# Swaps in an antibody Fv against a ClpS core domain protein

## The starting design

The starting design is an antibody Fv modelled on an adaptor protein ClpS core domain-containing protein from unclassified Acidobacteriota. All structures and binding effects are computed, and experiments might show otherwise.

Target: MAGTTLDTDIDRSAKDDLSKLYHVIILNDDDHTFEYVIEMLQAIFGLPYATALAHTVEADSTGSSIVFTTTLKEAEHKRDQIHAYGPDWRLPHSRGSVAALVERAK

Starting Fv: VH: EVQLVQSGAEVKKPGSSVKVSCKASGGSIIYSQNSWVRQAPGQGLEWMGVITPLVDFTNYAQKFQGRVTITADESTSTAYMELSSLRSEDTAVYYCARRPYDFETGRNEPYWGQGTLVTVSS VL: NFMLTQPHSVSESPGKTVTISCTRSSGERFGYSLQWYQQRPGSAPTTVIYDASYRFSGVPDRFSGSIDSSSNSASLTISGLKTEDEADYYCQSRDSSRNIYVFGGGTKLTVL

The predicted pose of the binder on its target:
Amino acid sequence: MAGTTLDTDIDRSAKDDLSKLYHVIILNDDDHTFEYVIEMLQAIFGLPYATALAHTVEADSTGSSIVFTTTLKEAEHKRDQIHAYGPDWRLPHSRGSVAALVERAK
Amino acid sequence: EVQLVQSGAEVKKPGSSVKVSCKASGGSIIYSQNSWVRQAPGQGLEWMGVITPLVDFTNYAQKFQGRVTITADESTSTAYMELSSLRSEDTAVYYCARRPYDFETGRNEPYWGQGTLVTVSS
Amino acid sequence: NFMLTQPHSVSESPGKTVTISCTRSSGERFGYSLQWYQQRPGSAPTTVIYDASYRFSGVPDRFSGSIDSSSNSASLTISGLKTEDEADYYCQSRDSSRNIYVFGGGTKLTVL
């Protein structure tokens, strides 16, 4: 009977982690063109153009947009990809990426 | 190319309401940002508010909160601005401005309507 | 609450270059949200520059927009000045903290 209890504990821990979802949220700023945000969302998340446009418009209008929902590790990876996308080359005053957050969806 | 045509001039009494329309000759209103701007005689441009139908968003300048309502009708590609409790200082030309999203370029150039004169006199 | 300040008037001779400034009140640097509009007497405004430096379709390249992020200032530059450029010019930007748009007071350009 020795291996069974250990497998049960591992399953419960993995189940708890996988049952929790997290939002990847982009924040509005004045440092990035619509073109940049749309391209970035398509490159990182593979979104259709119309979906990327809708998120860009939402962030611009309301201050933020939930662009992706996934497990914590994947959400943090996507946030890091957003932060690594760099400044908007169309704007000489652009200093870095779009700001992104990871928040628990609940 | 987008042409914006606004409703005709209106003369109103204090305390009444006015509703100005702005119809586009082309493009979808859902994929656009629609703003209203007014200009009193001899004065500059004053931003009143915006509607962004794609994301069901509306916002107004503080000065007009509670008196202005901006709406959009997708079936007619028409934006509306209604201003209530009119006073003599609301006498102005009211402009619509629309920024349609161009799917080919990703740009949204601002277009202007011809303006609607609203005169509030007792 | 931020404000956009423009000179009340500027003048220059045909063929010369004029610069119209738009200065943001204290706070963060100028961002991407910057439009320039032209209004001739008795007419509706028309767009010259949007999103800092993009020219509206059909606007000649002698019109240009720029932002100096170090001084929190923006400029509309008109080179090769023509008499038809005589108009009122307004800048517009977003107040991101209140999510509203603000116009400058306008600049009357006279071409002598």

Numbering is sequential along each chain, and binder residues are marked VH or VL.

VH rests on the target's helices, where VH Leu54, Val55, Tyr101 and Phe103 cover a mostly hydrophobic patch that includes target Phe34, Tyr49, Leu53, Ala54 and Val57. VL faces more acidic ground: VL Arg29 pairs with target Asp31, VL Tyr32 lies against target Asp30, and VL Arg94 reaches target Asp30 and Asp60.

Each round applies script-chosen swaps to the incumbent, the best design so far, and is judged against it.

## Round 1: VL R94T

VL Arg94, in CDR-L3, forms salt bridges with target Asp30 and Asp60 and hydrogen bonds to the Asp60 backbone. Threonine is predicted to destabilize the complex greatly, so the incumbent stays. The variant cannot be placed reliably. A short, neutral side chain probably leaves the carboxylates without a countercharge.

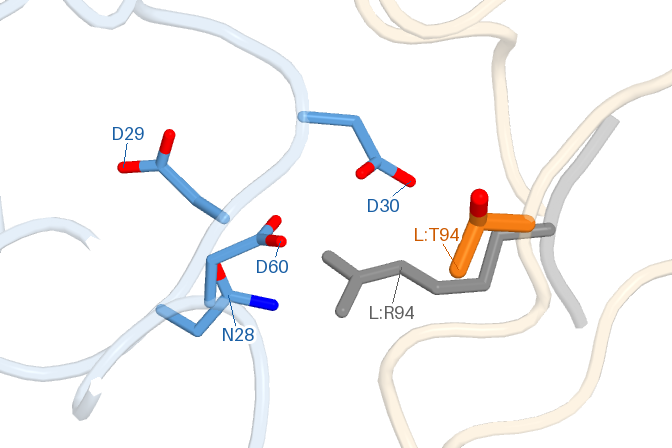
VL R94T laid onto the earlier pose, with the old side chain gray, the new one orange, and target Asn28, Asp29, Asp30 and Asp60 blue. Throughout, dashed lines are the polar contacts of just the one model drawn; a bond that most other predictions lack is treated as absent in the text.

## Round 2: VH F57S + VL N99S

VH Phe57, in CDR-H2, rests on target Ser61 and Thr62, while VL Asn99, in CDR-L3, hydrogen bonds to the Ser61 backbone. With serine at both, predicted binding is essentially unchanged, and neither is kept.

VH Ser57 only grazes the target, but VL Ser99 bonds to the backbone of target Asp60 and Ser61, and VH Thr52 now meets Ser61. VL Ser96 loses its bond to target Asp30. Gains and losses may cancel.

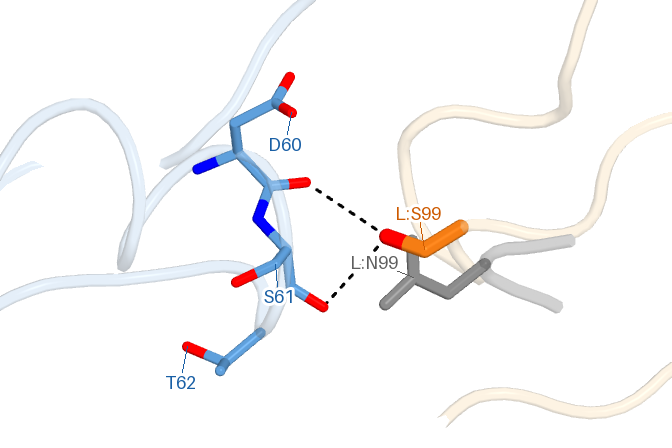
VL N99S with target Asp60, Ser61 and Thr62.

## Round 3: VL G31N

VL Gly31, in CDR-L1, brushes target Asp30 and His93. Asparagine is expected to hurt and is dropped. No dependable pose emerges, though the loop may need glycine's small size or backbone freedom.

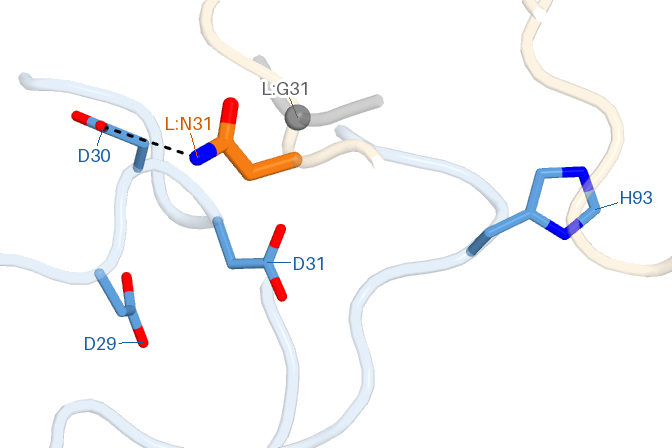
VL G31N with target Asp29, Asp30, Asp31 and His93.

## Round 4: VH F57M

Methionine replaces the VH Phe57 ring over target Ser61 and Thr62. Predicted binding is sharply reduced, and phenylalanine stays. The new pose is uncertain. Since serine is tolerated in round 2, albeit with a second swap, a long, flexible chain may be more of a problem than the missing ring.

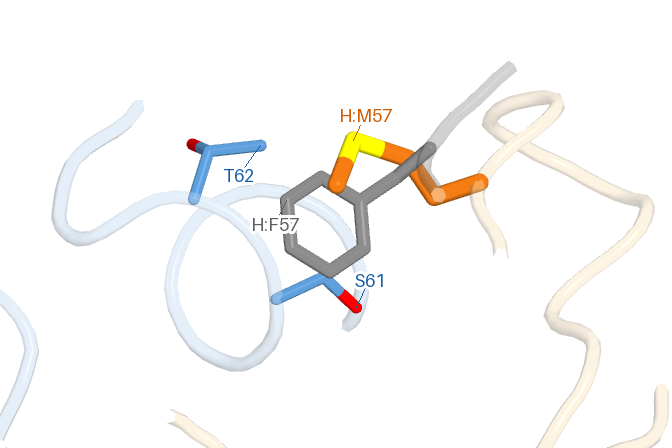
VH F57M with target Ser61 and Thr62.

## Round 5: VH F103P

VH Phe103, in CDR-H3, lies against target Tyr49 and Leu53. Proline is computed to be about neutral and is not adopted.

It keeps only the Tyr49 contact. Among other shifts, VH Leu54 moves from target Ala54 to Leu53, VL Tyr54 bonds to the backbone of target Arg90, and VH Arg107 loses its salt bridge to target Glu35. The rearrangement seems to offset the lost ring.

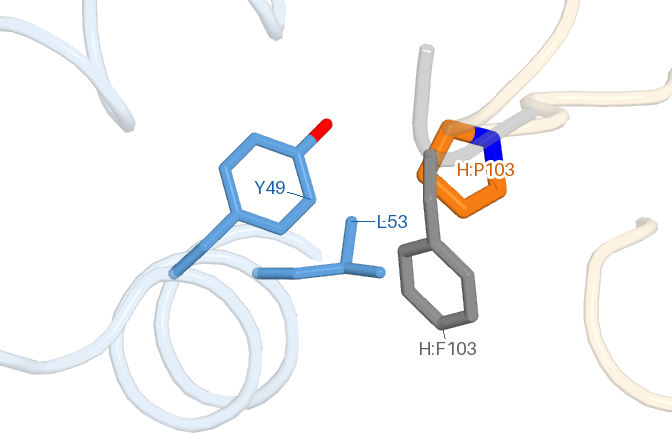
VH F103P with target Tyr49 and Leu53.

## Round 6: VH F57R

This swap puts arginine where VH Phe57 covers target Ser61 and Thr62. It is computed to be unfavorable, and the incumbent holds. There is no trustworthy pose, but as with methionine, a long, flexible chain may sit poorly on these small residues.

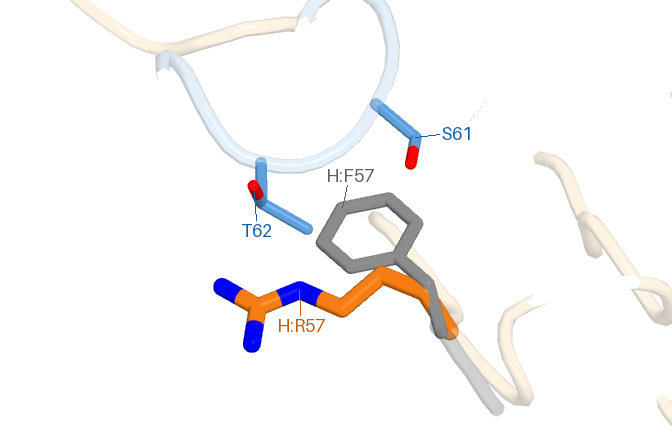
VH F57R with target Ser61 and Thr62.

## Round 7: VL R94L

Leucine takes the place of VL Arg94, the partner of target Asp30 and Asp60. The swap is expected to hurt badly and is discarded. The binding mode is unresolved. Failure with both threonine and leucine suggests that the lost charge is to blame.

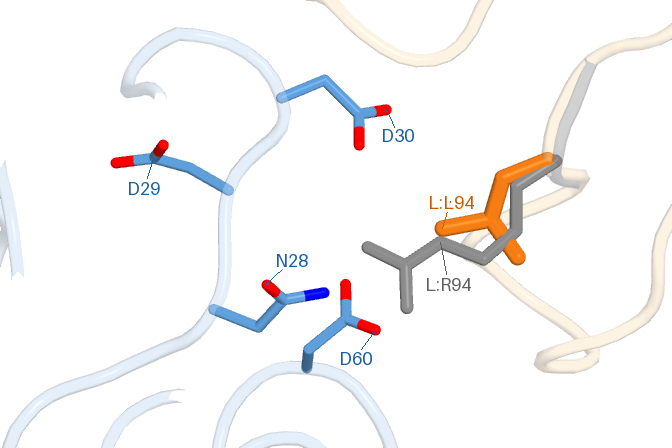
VL R94L laid onto the earlier pose, with target Asn28, Asp29, Asp30 and Asp60.

## Round 8: VL R94K

VL Arg94, bridging target Asp30 and Asp60, becomes lysine. Predicted binding is improved, and this variant becomes the incumbent.

Lysine keeps the salt bridge and backbone bond to target Asp60 but releases Asp30, as does VL Ser96. Target Asp30 instead gains hydrogen bonds from the backbone of VL Gly31, Tyr32 and Ser33. The smaller cation plausibly satisfies one aspartate while freeing the other to settle into CDR-L1.

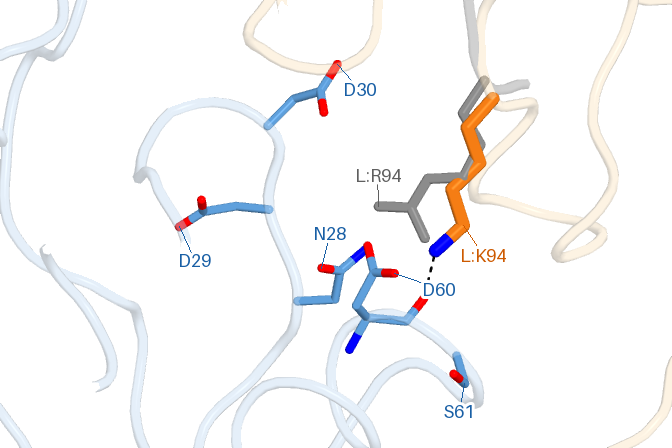
VL R94K with target Asn28, Asp29, Asp30, Asp60 and Ser61.

## Round 9: VH N108L

VH Asn108, in CDR-H3, just reaches target Phe34. Leucine leaves predicted binding about unchanged and is not kept. It does pack against Phe34, but the added contact brings no evident gain.

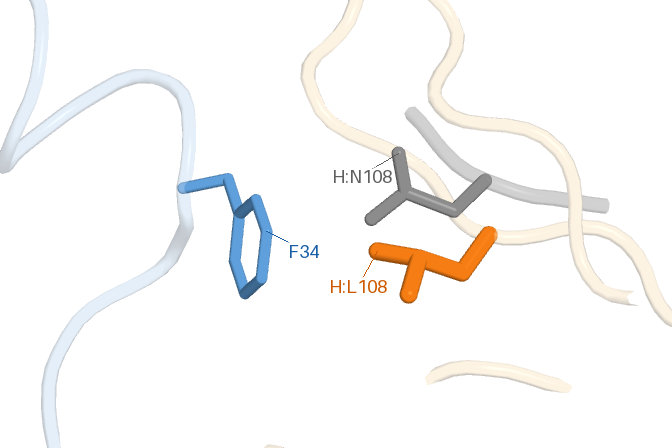
VH N108L with target Phe34.

## Round 10: VH L54V

VH Leu54, in CDR-H2, sits on target Ala54 and Val57. Valine is predicted to destabilize the complex, so leucine remains.

The shorter chain holds only target Val57. VL Tyr32 gains contact with target His32, but the CDR-L1 bonds acquired in round 8 disappear. Leucine's reach may help seat the whole Fv.

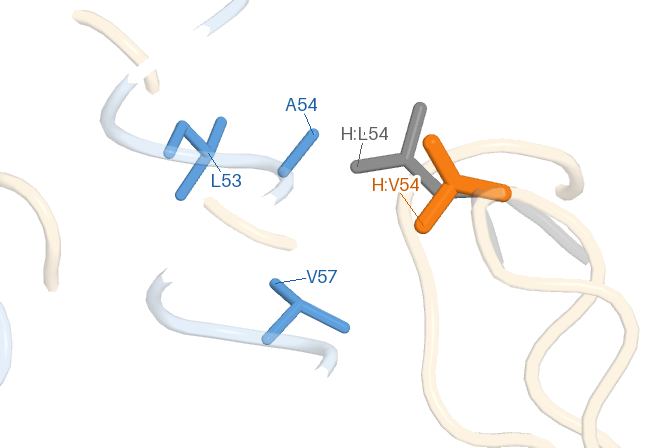
VH L54V with target Leu53, Ala54 and Val57.

## Round 11: VL K94W

VL Lys94 engages the side chain and backbone of target Asp60. Tryptophan is computed to be highly unfavorable, and lysine stays. No credible pose results. Losing the charge is again the likely cause, perhaps worsened by bulk.

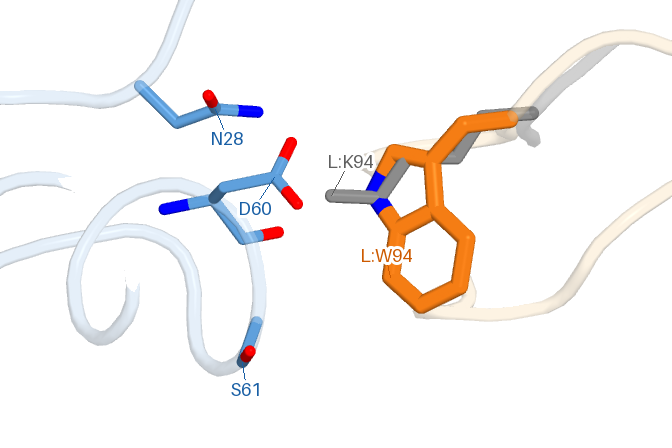
VL K94W laid onto the earlier pose, with target Asn28, Asp60 and Ser61.

## Round 12: VH D102L

VH Asp102, in CDR-H3, hydrogen bonds through its backbone to target Tyr49. Leucine is expected to make little difference and is set aside. It merely skims Tyr49, which suggests that the lost bond contributes little.

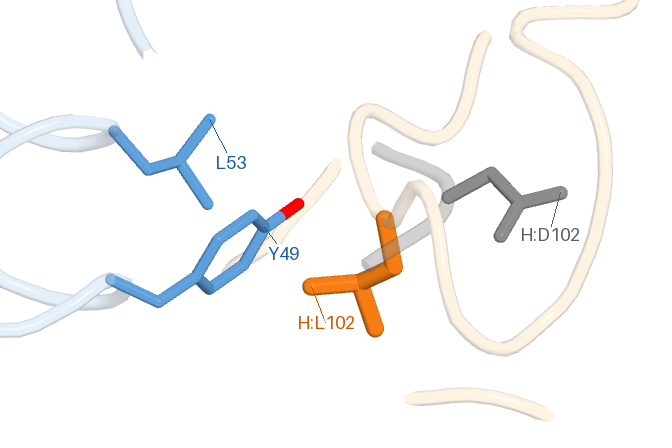
VH D102L with target Tyr49 and Leu53.

## Round 13: VH D102I

VH Asp102, with its backbone bond to target Tyr49, now becomes isoleucine. Predicted binding is roughly unchanged, and aspartate stays. Isoleucine hardly meets Tyr49, and VH Tyr101 slips off target Leu53. The side chain at VH 102 appears peripheral.

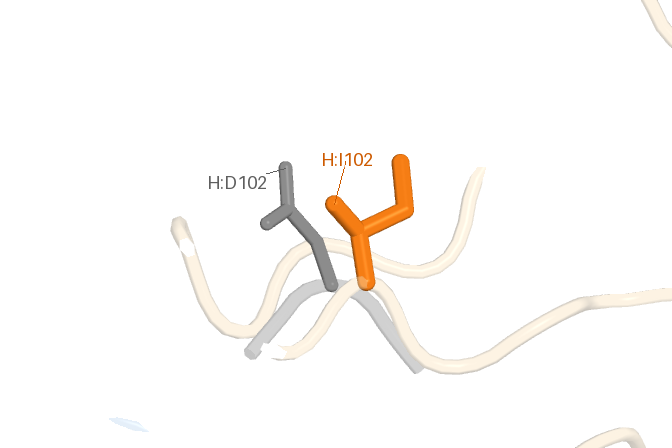
VH D102I, with no target residue near enough to draw.

## Round 14: VH V55L

VH Val55, in CDR-H2, contacts target Val57 and Glu58. With leucine, predicted binding is reduced, and the swap is dropped. Both contacts persist, but VL Tyr32 loses a backbone bond to target Asp30. The extra bulk may nudge the Fv enough to disturb CDR-L1.

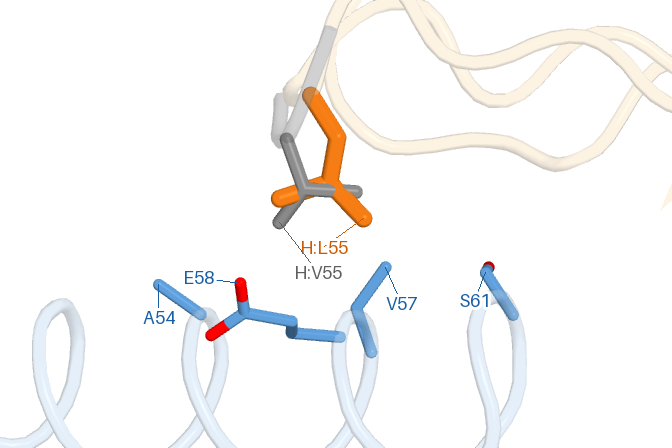
VH V55L with target Ala54, Val57, Glu58 and Ser61.

## Round 15: VL S96R + N99R

In the incumbent's CDR-L3, VL Ser96 lightly touches target Asn28, and VL Asn99 bonds to the backbone of target Ser61. Arginine at both is predicted to stabilize the complex, and the pair is carried forward.

VL Arg96 lies along target Asp29 and Asp30, while VL Arg99 rests on target Thr62 and bonds to its backbone. More positive charge probably suits this acidic surface, though neither swap can be credited alone.

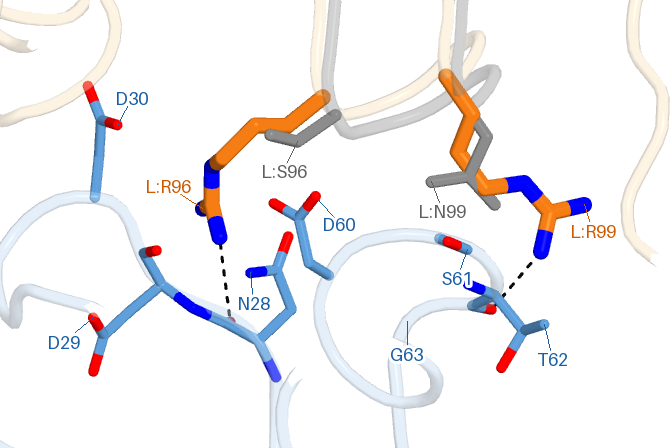
VL S96R + N99R with target Asn28, Asp29, Asp30, Asp60, Ser61 and Thr62.

## Round 16: VL Y54F

VL Tyr54, in CDR-L2, hydrogen bonds to target Glu35. Phenylalanine, which lacks the hydroxyl, is expected to help and joins the incumbent. The bond is gone, and the ring only brushes target Arg90. These contacts do not explain the gain.

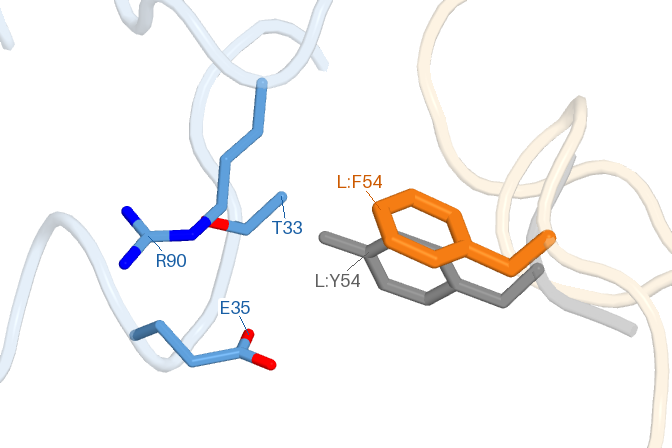
VL Y54F with target Thr33, Glu35 and Arg90.

## The resulting design

The best design carries VL Y54F + R94K + S96R + N99R, with VH unaltered. Its predicted binding is greatly improved over the start, and its interface is modelled with confidence. In this model, VL Arg96 also forms a salt bridge with target Asp30 and hydrogen bonds to target Asn28 and the Asp29 backbone.

Final Fv: VH: EVQLVQSGAEVKKPGSSVKVSCKASGGSIIYSQNSWVRQAPGQGLEWMGVITPLVDFTNYAQKFQGRVTITADESTSTAYMELSSLRSEDTAVYYCARRPYDFETGRNEPYWGQGTLVTVSS VL: NFMLTQPHSVSESPGKTVTISCTRSSGERFGYSLQWYQQRPGSAPTTVIYDASFRFSGVPDRFSGSIDSSSNSASLTISGLKTEDEADYYCQSKDRSRRIYVFGGGTKLTVL

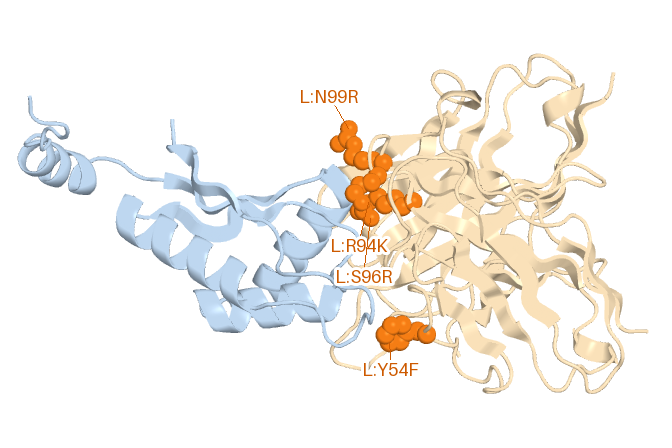
The whole final complex, with the target pale blue, the binder pale orange, and side chains that differ from the start as orange spheres.

## What this target wants

On the acidic side, the predictions favor a cation at VL 94 facing target Asp60, with lysine ahead of arginine. They also favor arginines at VL 96 and 99 together, glycine at VL 31 in the loop that cradles target Asp30, and phenylalanine over tyrosine at VL 54.

On the helices, they favor closely fitted hydrophobic side chains: VH Leu54 and Val55 around target Val57, and VH Phe57 over target Ser61 and Thr62. VH 102, 103 and 108 tolerate the swaps tried without benefit. VH Tyr101, VL Arg29 and VL Tyr32 also carry the modelled interface but are untested.

The predictions argue most strongly against an uncharged residue at VL 94 or methionine at VH 57. They also disfavor arginine at VH 57, asparagine at VL 31, shortening VH 54 to valine and enlarging VH 55 to leucine.